Researcher: The target is a bacterial nucleotidyltransferase domain protein.

Target sequence: MELLPLSIEEQKLEAIAQEYSIRSIALFGSVLRSDFGPKSDIDILIELSPGRHYSYFDLLDIKSRFEEVFNRKVDLIEKESLRNPYRRKAILSTARTIYADHY

Starting nanobody, numbered sequentially along the chain: QVQLVESGGGLVQAGGSLRLSCAASGRTSGIKYMGWFRQAPGKEREFVAVVRWPSGKTDYAHSVKGRFTISRDNAKNTVYLQMNSLKPEDTAVYYCAVLIRIGIRKNEEYWGQGTQVTVSS

Computed backbone of the complex, before any changes:
Amino acid sequence: MELLPLSIEEQKLEAIAQEYSIRSIALFGSVLRSDFGPKSDIDILIELSPGRHYSYFDLLDIKSRFEEVFNRKVDLIEKESLRNPYRRKAILSTARTIYADHY
Amino acid sequence: QVQLVESGGGLVQAGGSLRLSCAASGRTSGIKYMGWFRQAPGKEREFVAVVRWPSGKTDYAHSVKGRFTISRDNAKNTVYLQMNSLKPEDTAVYYCAVLIRIGIRKNEEYWGQGTQVTVSS
Repeated sequence: MELLPLSIEEQKLEAIAQEYSIRSIALFGSVLRSDFGPKSDIDILIELSPGRHYSYFDLLDIKSRFEEVFNRKVDLIEKESLRNPYRRKAILSTARTIYADHY
Repeated sequence: QVQLVESGGGLVQAGGSLRLSCAASGRTSGIKYMGWFRQAPGKEREFVAVVRWPSGKTDYAHSVKGRFTISRDNAKNTVYLQMNSLKPEDTAVYYCAVLIRIGIRKNEEYWGQGTQVTVSS
């Protein structure tokens, strides 16, 4: 069994993504580097469906469900909310996709 | 099918305190989240505080952390918001809201009518 949560968590991630029409889920930030520690939050980037309305509770539930999957506090970022082009490029160039819709 | 009854709003001087309460009634099995939002005149509605109902864990907007405390009475399906060290910036209509699971992978939001909180300087 791998120690990475990805292999154990894929079915749970897919279920969340199907329920909320999430097109992709990626990790970024310290979880991908050696400075990730026991108190570090997990940074998650999601791509939402542009034709669907998402309320505050939808986003809260998504974040909460990921926190259950990873057993850790999650910082959730929507891809379309990244407006600063330098921050957007930095995050997108380093993010590791862990789920994507296969259309 | 769910009614939210809010109380506790009013006028208070800066530095003062208020305690809001909100009781959910009707078909209340399946509550996932219950909490508070607010809307000041001319501004968008913003998150204030929430309780994750099964675990009891709480979360707060940065602007109120340390001053506001959300708590619950699980048996009464009620949340409370203790608001201390109130500032004029806290003036808003405060809304209670709940997210309830109503079926397999189906949720529904319910909102209260709101209660006015006015903090005078």

Modeller: Every structure and binding outcome here is a computed prediction, not a measurement.

Researcher: The first candidate has Y33->F in CDR1, with V98->I and L99->G in CDR3. Binder Y33 lies against target F57, L60, D61 and S64, hydrogen-bonding to D61 and S64. Binder L99 rests on F57, which V98 only grazes. Do these substitutions improve recognition of the target?

Modeller: No, predicted recognition worsens. The binder shifts: F33 touches only target F57, G99 hardly reaches it, and framework F37 loses it. I98 makes no lasting contact. Removing the leucine may undermine the packing around F57, though the substitutions aren't separated. The starting design remains the template.

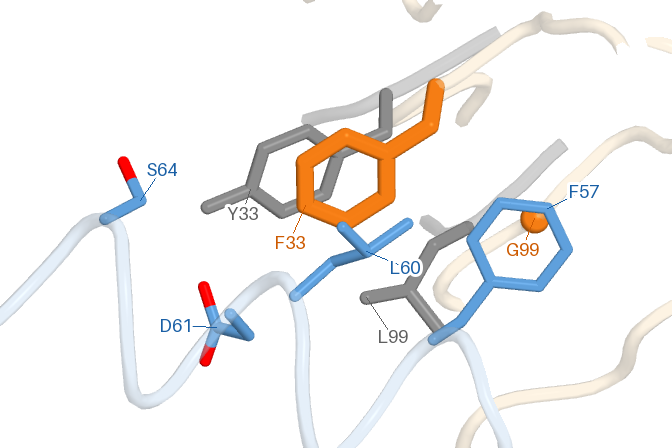
Y33->F and L99->G, with old side chains gray, new ones orange, and target F57, L60, D61 and S64 blue. Throughout, dashed lines are the polar contacts of just the one model drawn; only those that persist from model to model count as bonds in the text.

Researcher: Binder K32 in CDR1 forms a salt bridge with target D61, near R65. In CDR2, V50 touches target L60, while R52, near K63, bonds to S64 and pairs with E67. Are K32->R, V50->I and R52->S likely to hurt the interaction?

Modeller: Yes, they are predicted to hurt it. No reliable pose emerges, but serine cannot replace arginine's salt bridge, which may contribute.

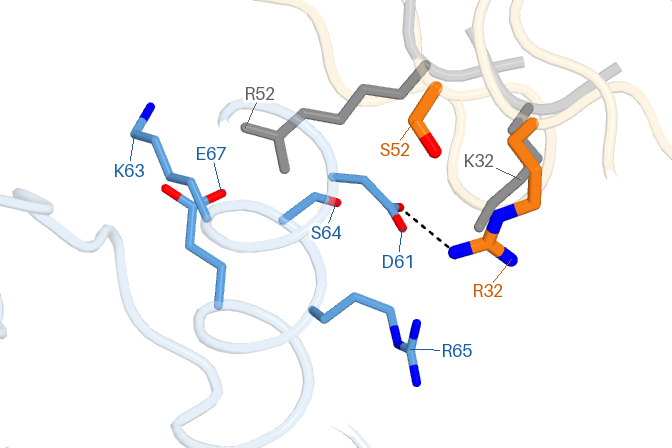
K32->R and R52->S with target D61, K63, S64, R65 and E67.

Researcher: Binder K57 in CDR2 has no stable contact, and L99 rests on target F57. Does K57->G with L99->Y improve or worsen binding?

Modeller: It improves predicted binding, and this candidate becomes the template. Y99 lies against target F57 and D61 and hydrogen-bonds to Y20 and D58, while G57 stays unengaged. Elsewhere, binder R101 nears the like-charged target R65, and Y33 and R52 stop packing against S64. Tyrosine plausibly suits this spot by offering a ring to F57 and a hydroxyl to its polar neighbours, although the glycine could also matter.

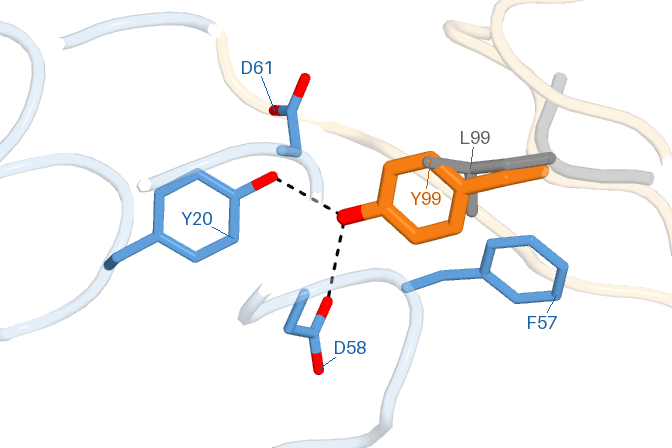
L99->Y with target Y20, F57, D58 and D61.

Researcher: Binder Y33 still hydrogen-bonds to target D61 and S64, as Y99 does to Y20 and D58. Is Y33->A with Y99->F a gain or a loss?

Modeller: A large predicted loss. A33 disengages, and F99 meets target F57 and L60 without hydrogen bonds. In the shifted pose, binder K32 trades its D61 salt bridge for contact with F57, which F37 leaves. New links from binder D59 to target K63 and binder R101 to target Y20 apparently cannot offset the missing ring and hydroxyl.

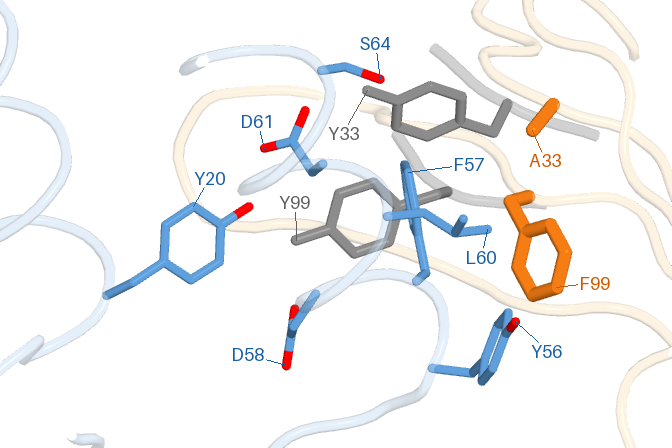
Y99->F and Y33->A with target residues including Y20, F57, D58, L60 and D61.

Researcher: Binder Y99 covers target F57 and D61, and R105 in CDR3 leans on target E19. Should I expect Y99->G with R105->Y to boost binding?

Modeller: No, expect a steep decline. The binder cannot be placed with confidence. Glycine removes both the packing and the side-chain hydrogen bonds at 99, a likely part of the cost.

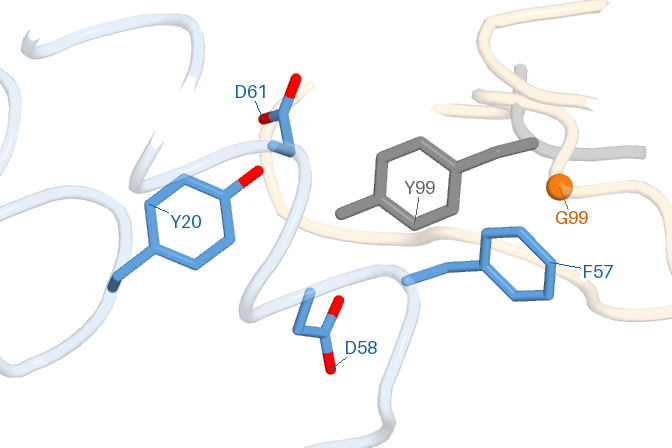
Y99->G with target Y20, F57, D58 and D61.

Researcher: Binder K32 pairs with target D61, and Y33 spans F57, L60 and D61. State whether K32->N with Y33->T is favourable or unfavourable.

Modeller: Strongly unfavourable in the prediction, with no dependable pose. Shorter, neutral side chains presumably leave CDR1 without its charge pairing or its broad aromatic surface.

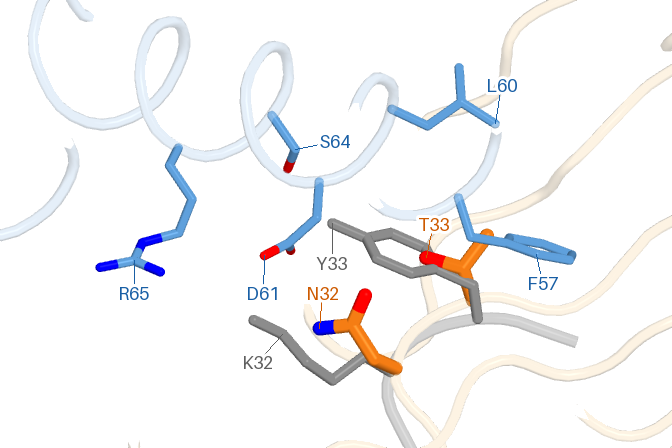
Y33->T and K32->N with target F57, L60, D61, S64 and R65.

Researcher: Binder V50 touches target L60, and Y99 bonds to Y20 and D58. Does V50->Y with Y99->I confer better recognition?

Modeller: No, modelled recognition worsens sharply, and the placement is uncertain. Isoleucine lacks the ring and hydroxyl, while tyrosine may crowd a space that fits valine.

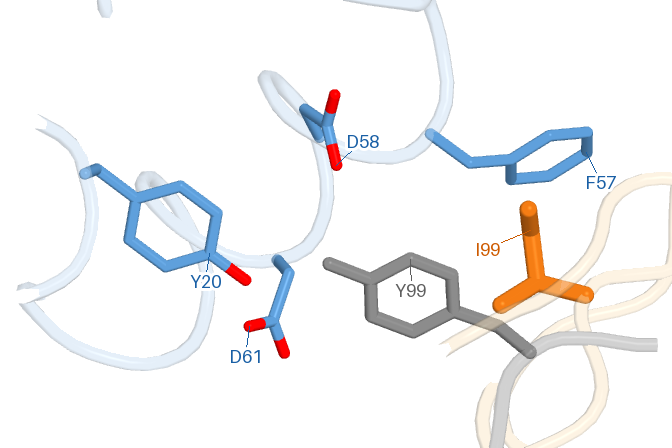
Y99->I with target Y20, F57, D58 and D61.

Researcher: In CDR3, Y99 bonds to target Y20 and D58, R101 forms a salt bridge with E19, and E109 bonds to S55 while touching F57. Are Y99->H, R101->Y and E109->I likely to hurt?

Modeller: Yes, the predicted harm is large. The new contacts can't be trusted, but losing the charge at 101 and the hydrogen-bond acceptor at 109 may compound histidine's shorter reach.

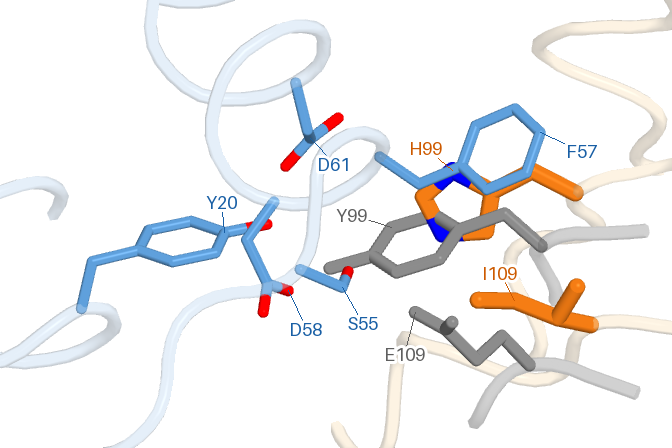
Y99->H and E109->I with target Y20, S55, F57, D58 and D61.

Researcher: Also in CDR3, R105 leans on target E19, N107 hydrogen-bonds to E19 and Y20, and E109 to S55. Do R105->Y, N107->M and E109->Y improve or worsen binding?

Modeller: They greatly worsen computed binding, leaving no convincing pose. These more hydrophobic side chains probably cannot reproduce the loop's polar contacts.

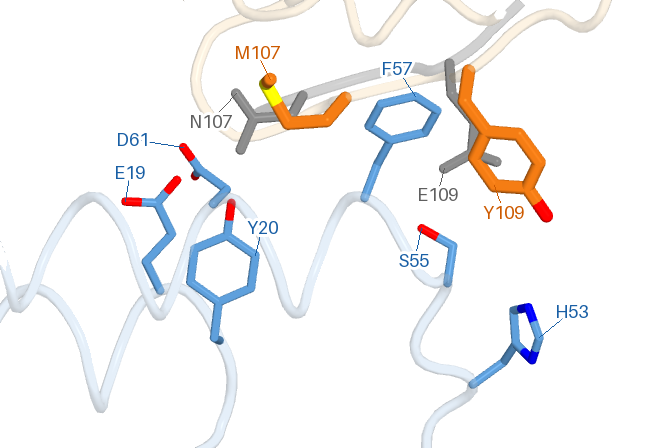
E109->Y and N107->M with target E19, Y20, H53, S55, F57 and D61.

Researcher: Binder Y33 and Y99 both touch target F57 and D61, and R101 pairs with E19. Is the candidate with Y33->N, Y99->R and R101->M a gain or a loss?

Modeller: A heavy loss, by prediction. Its geometry is unresolved, though stripping these rings from around F57 and removing the charge facing E19 could account for that.

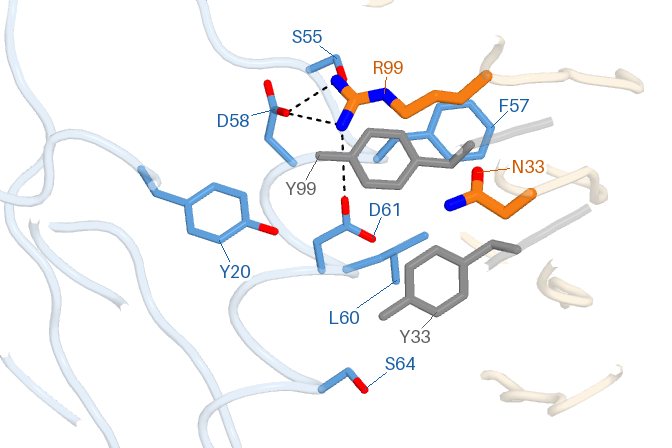
Y99->R and Y33->N with target residues including Y20, F57, D58, L60 and D61.

Researcher: Binder R105 rests on target E19, and N107 bonds to E19 and Y20. Should I expect a boost from R105->K with N107->E?

Modeller: No, expect a decline. K105 still touches E19, but E107 loses the hydrogen bonds and brings a negative charge close to target E19 and D61. Repulsion is a reasonable explanation.

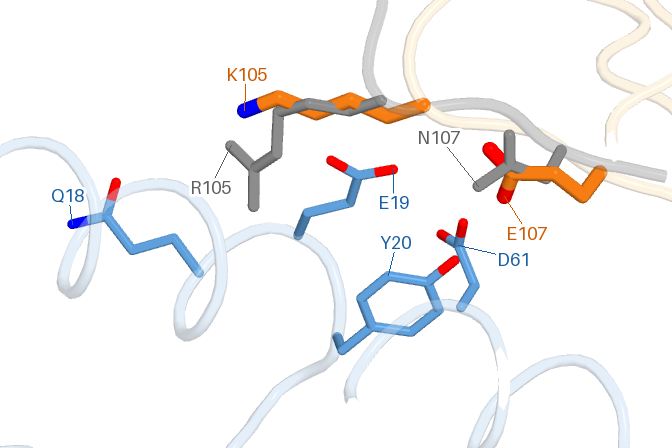
N107->E and R105->K with target Q18, E19, Y20 and D61.

Researcher: Binder R101 and R105 both engage target E19. E109 bonds to target S55 and touches F57, but sits near the like-charged D58. Are R101->Y, R105->G and E109->Q favourable or unfavourable?

Modeller: They are predicted to be very unfavourable. Y101 and G105 have no lasting contacts, and Q109 keeps F57 but loses the S55 bond. Any relief of repulsion from D58 seems outweighed.

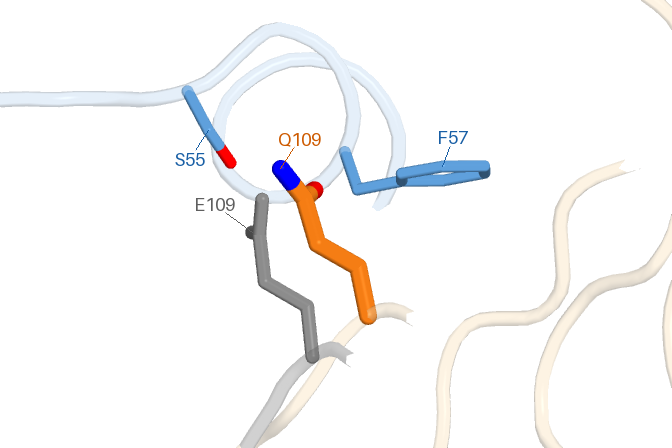
E109->Q with target S55 and F57.

Researcher: Binder Y33 hydrogen-bonds to target D61 and S64, Y99 to Y20 and D58, and N107 to E19 and Y20. Do Y33->F, Y99->H and N107->S improve recognition?

Modeller: No, predicted recognition is far worse. F33 lies against target F57, L60, D61 and S64, but H99 retains only F57, and S107 disengages. The shorter CDR3 side chains probably fall short of their polar partners.

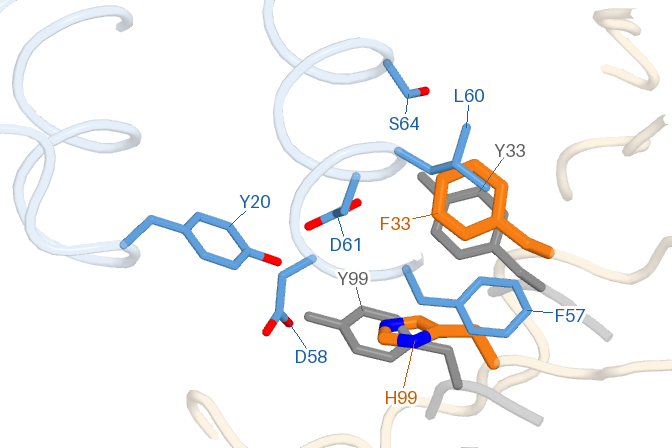
Y33->F and Y99->H with target Y20, F57, D58, L60, D61 and S64.

Researcher: Binder R101 pairs with target E19, though near R65, and R105 also touches E19. Is R101->W with R105->K likely to hurt the interaction?

Modeller: Yes, it is expected to. Neither new residue holds a contact, and binder Y33 loses its bond to target S64. The E19 contacts appear to be worth the proximity to R65.

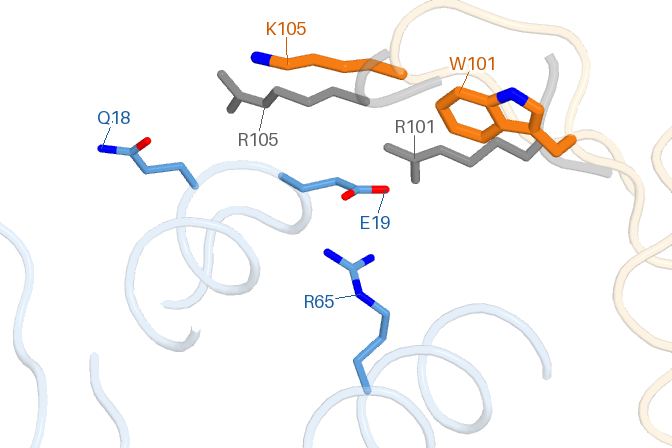
R105->K and R101->W with target Q18, E19 and R65.

Researcher: Binder V50 touches target L60, A97 in CDR3 touches F57, and R101 pairs with E19. Do V50->I, A97->W and R101->K improve or worsen binding?

Modeller: They worsen predicted binding severely, without a trustworthy pose. Tryptophan may be too large for alanine's place beside F57, although the milder substitutions cannot be cleared.

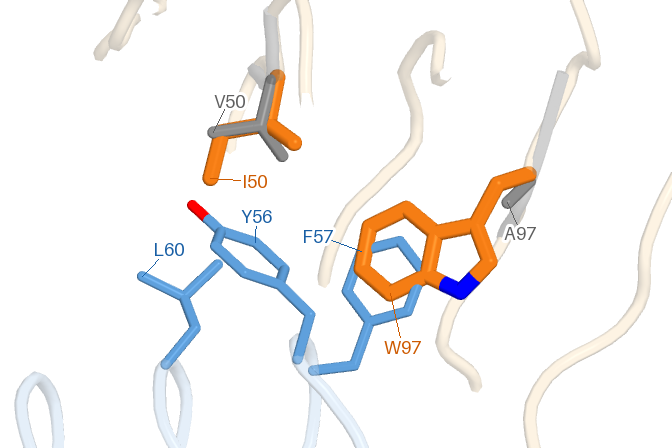
V50->I and A97->W, laid onto the template's pose, with target Y56, F57 and L60.

Researcher: Binder Y33 covers target F57, L60 and D61 and bonds to D61 and S64. P54 in CDR2 and I102 in CDR3 have no stable contacts. Are Y33->F, P54->I and I102->V a gain or a loss?

Modeller: A predicted gain, so this becomes the template. F33 keeps the packing without the hydrogen bonds, while I54 and V102 remain unengaged. The hydroxyl at 33 looks dispensable here, but the contacts don't explain the improvement.

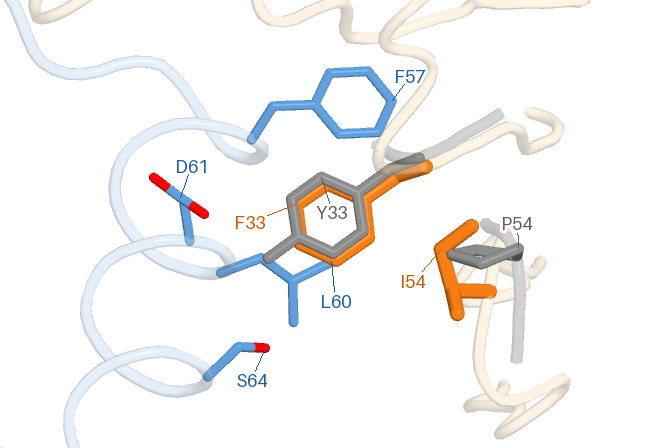
Y33->F and P54->I with target F57, L60, D61 and S64.

Researcher: Binder R52 bonds to target S64 and pairs with E67, near K63. E109 bonds to target S55 and touches F57. Should I expect R52->D with E109->F to boost binding?

Modeller: No, expect a large drop. No pose is dependable, but aspartate could repel E67, and phenylalanine's side chain cannot keep the S55 bond.

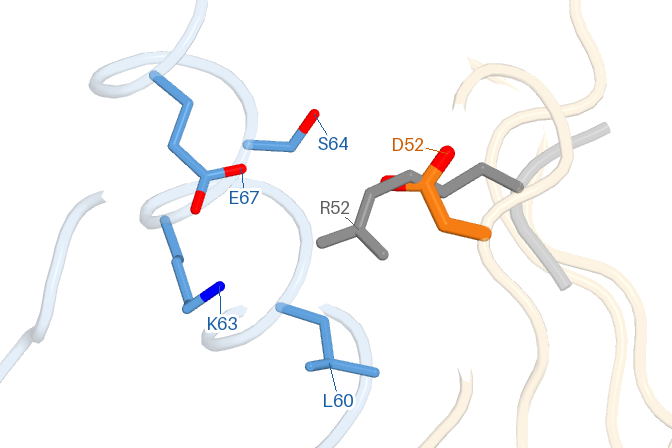
R52->D with target L60, K63, S64 and E67.

Researcher: Binder F33 covers target F57, L60 and D61, Y99 bonds to Y20 and D58, and E108 in CDR3 has no regular partner. State whether F33->Y, Y99->L and E108->Y are favourable or unfavourable.

Modeller: Unfavourable, as modelled. Y33 adds contact with target S64 and a bond to D61, L99 touches only F57, and Y108 stays free. Binder D59 gains a salt bridge with target K63, but R105 and N107 lose bonds to target Q18 and E19, respectively. Losing tyrosine at 99 is the likeliest cause, in line with the other candidates that replace it.

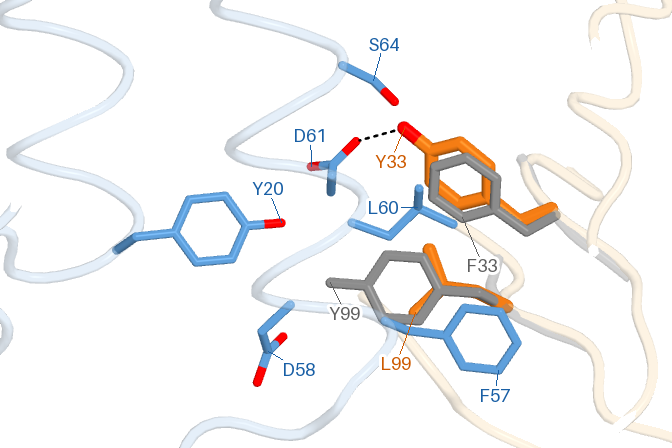
F33->Y and Y99->L with target Y20, F57, D58, L60, D61 and S64.

Researcher: Which design is best overall?

Modeller: The template carrying Y33->F, P54->I, K57->G, L99->Y and I102->V. It is predicted to bind far better than the start, with moderate confidence in its interface.

Its sequence: QVQLVESGGGLVQAGGSLRLSCAASGRTSGIKFMGWFRQAPGKEREFVAVVRWISGGTDYAHSVKGRFTISRDNAKNTVYLQMNSLKPEDTAVYYCAVYIRVGIRKNEEYWGQGTQVTVSS

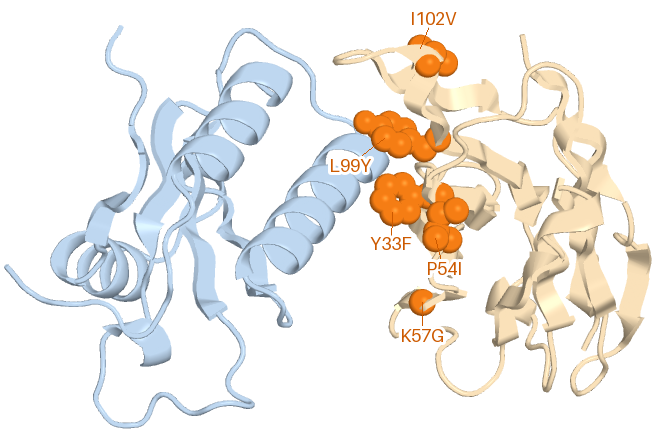
The final complex, with the target pale blue, the binder pale orange and side chains that differ from the start as orange spheres.

Researcher: What does this target want from a binder?

Modeller: The predictions favor hydrophobic cover for the helical patch of target Y56, F57 and L60. That comes from an aromatic ring at binder position 33, framework F37 and F47, and compact V50 and A97. Tyrosine looks best suited to position 99, where it both packs against target F57 and hydrogen-bonds to Y20 and D58.

Around that patch, they favor positive side chains at binder 32, 52 and 101, facing target D61, E67 and E19, respectively. Hydrogen bonds complete the rim, from binder R105 to target Q18, N107 to E19 and Y20, and E109 to S55.

They disfavor losing the ring at 33, replacing Y99, adding bulk at 50 or 97, putting acids at 52 or 107, and trading the polar CDR3 contacts for hydrophobic ones. Every candidate combines substitutions, so each preference at a single position is an inference.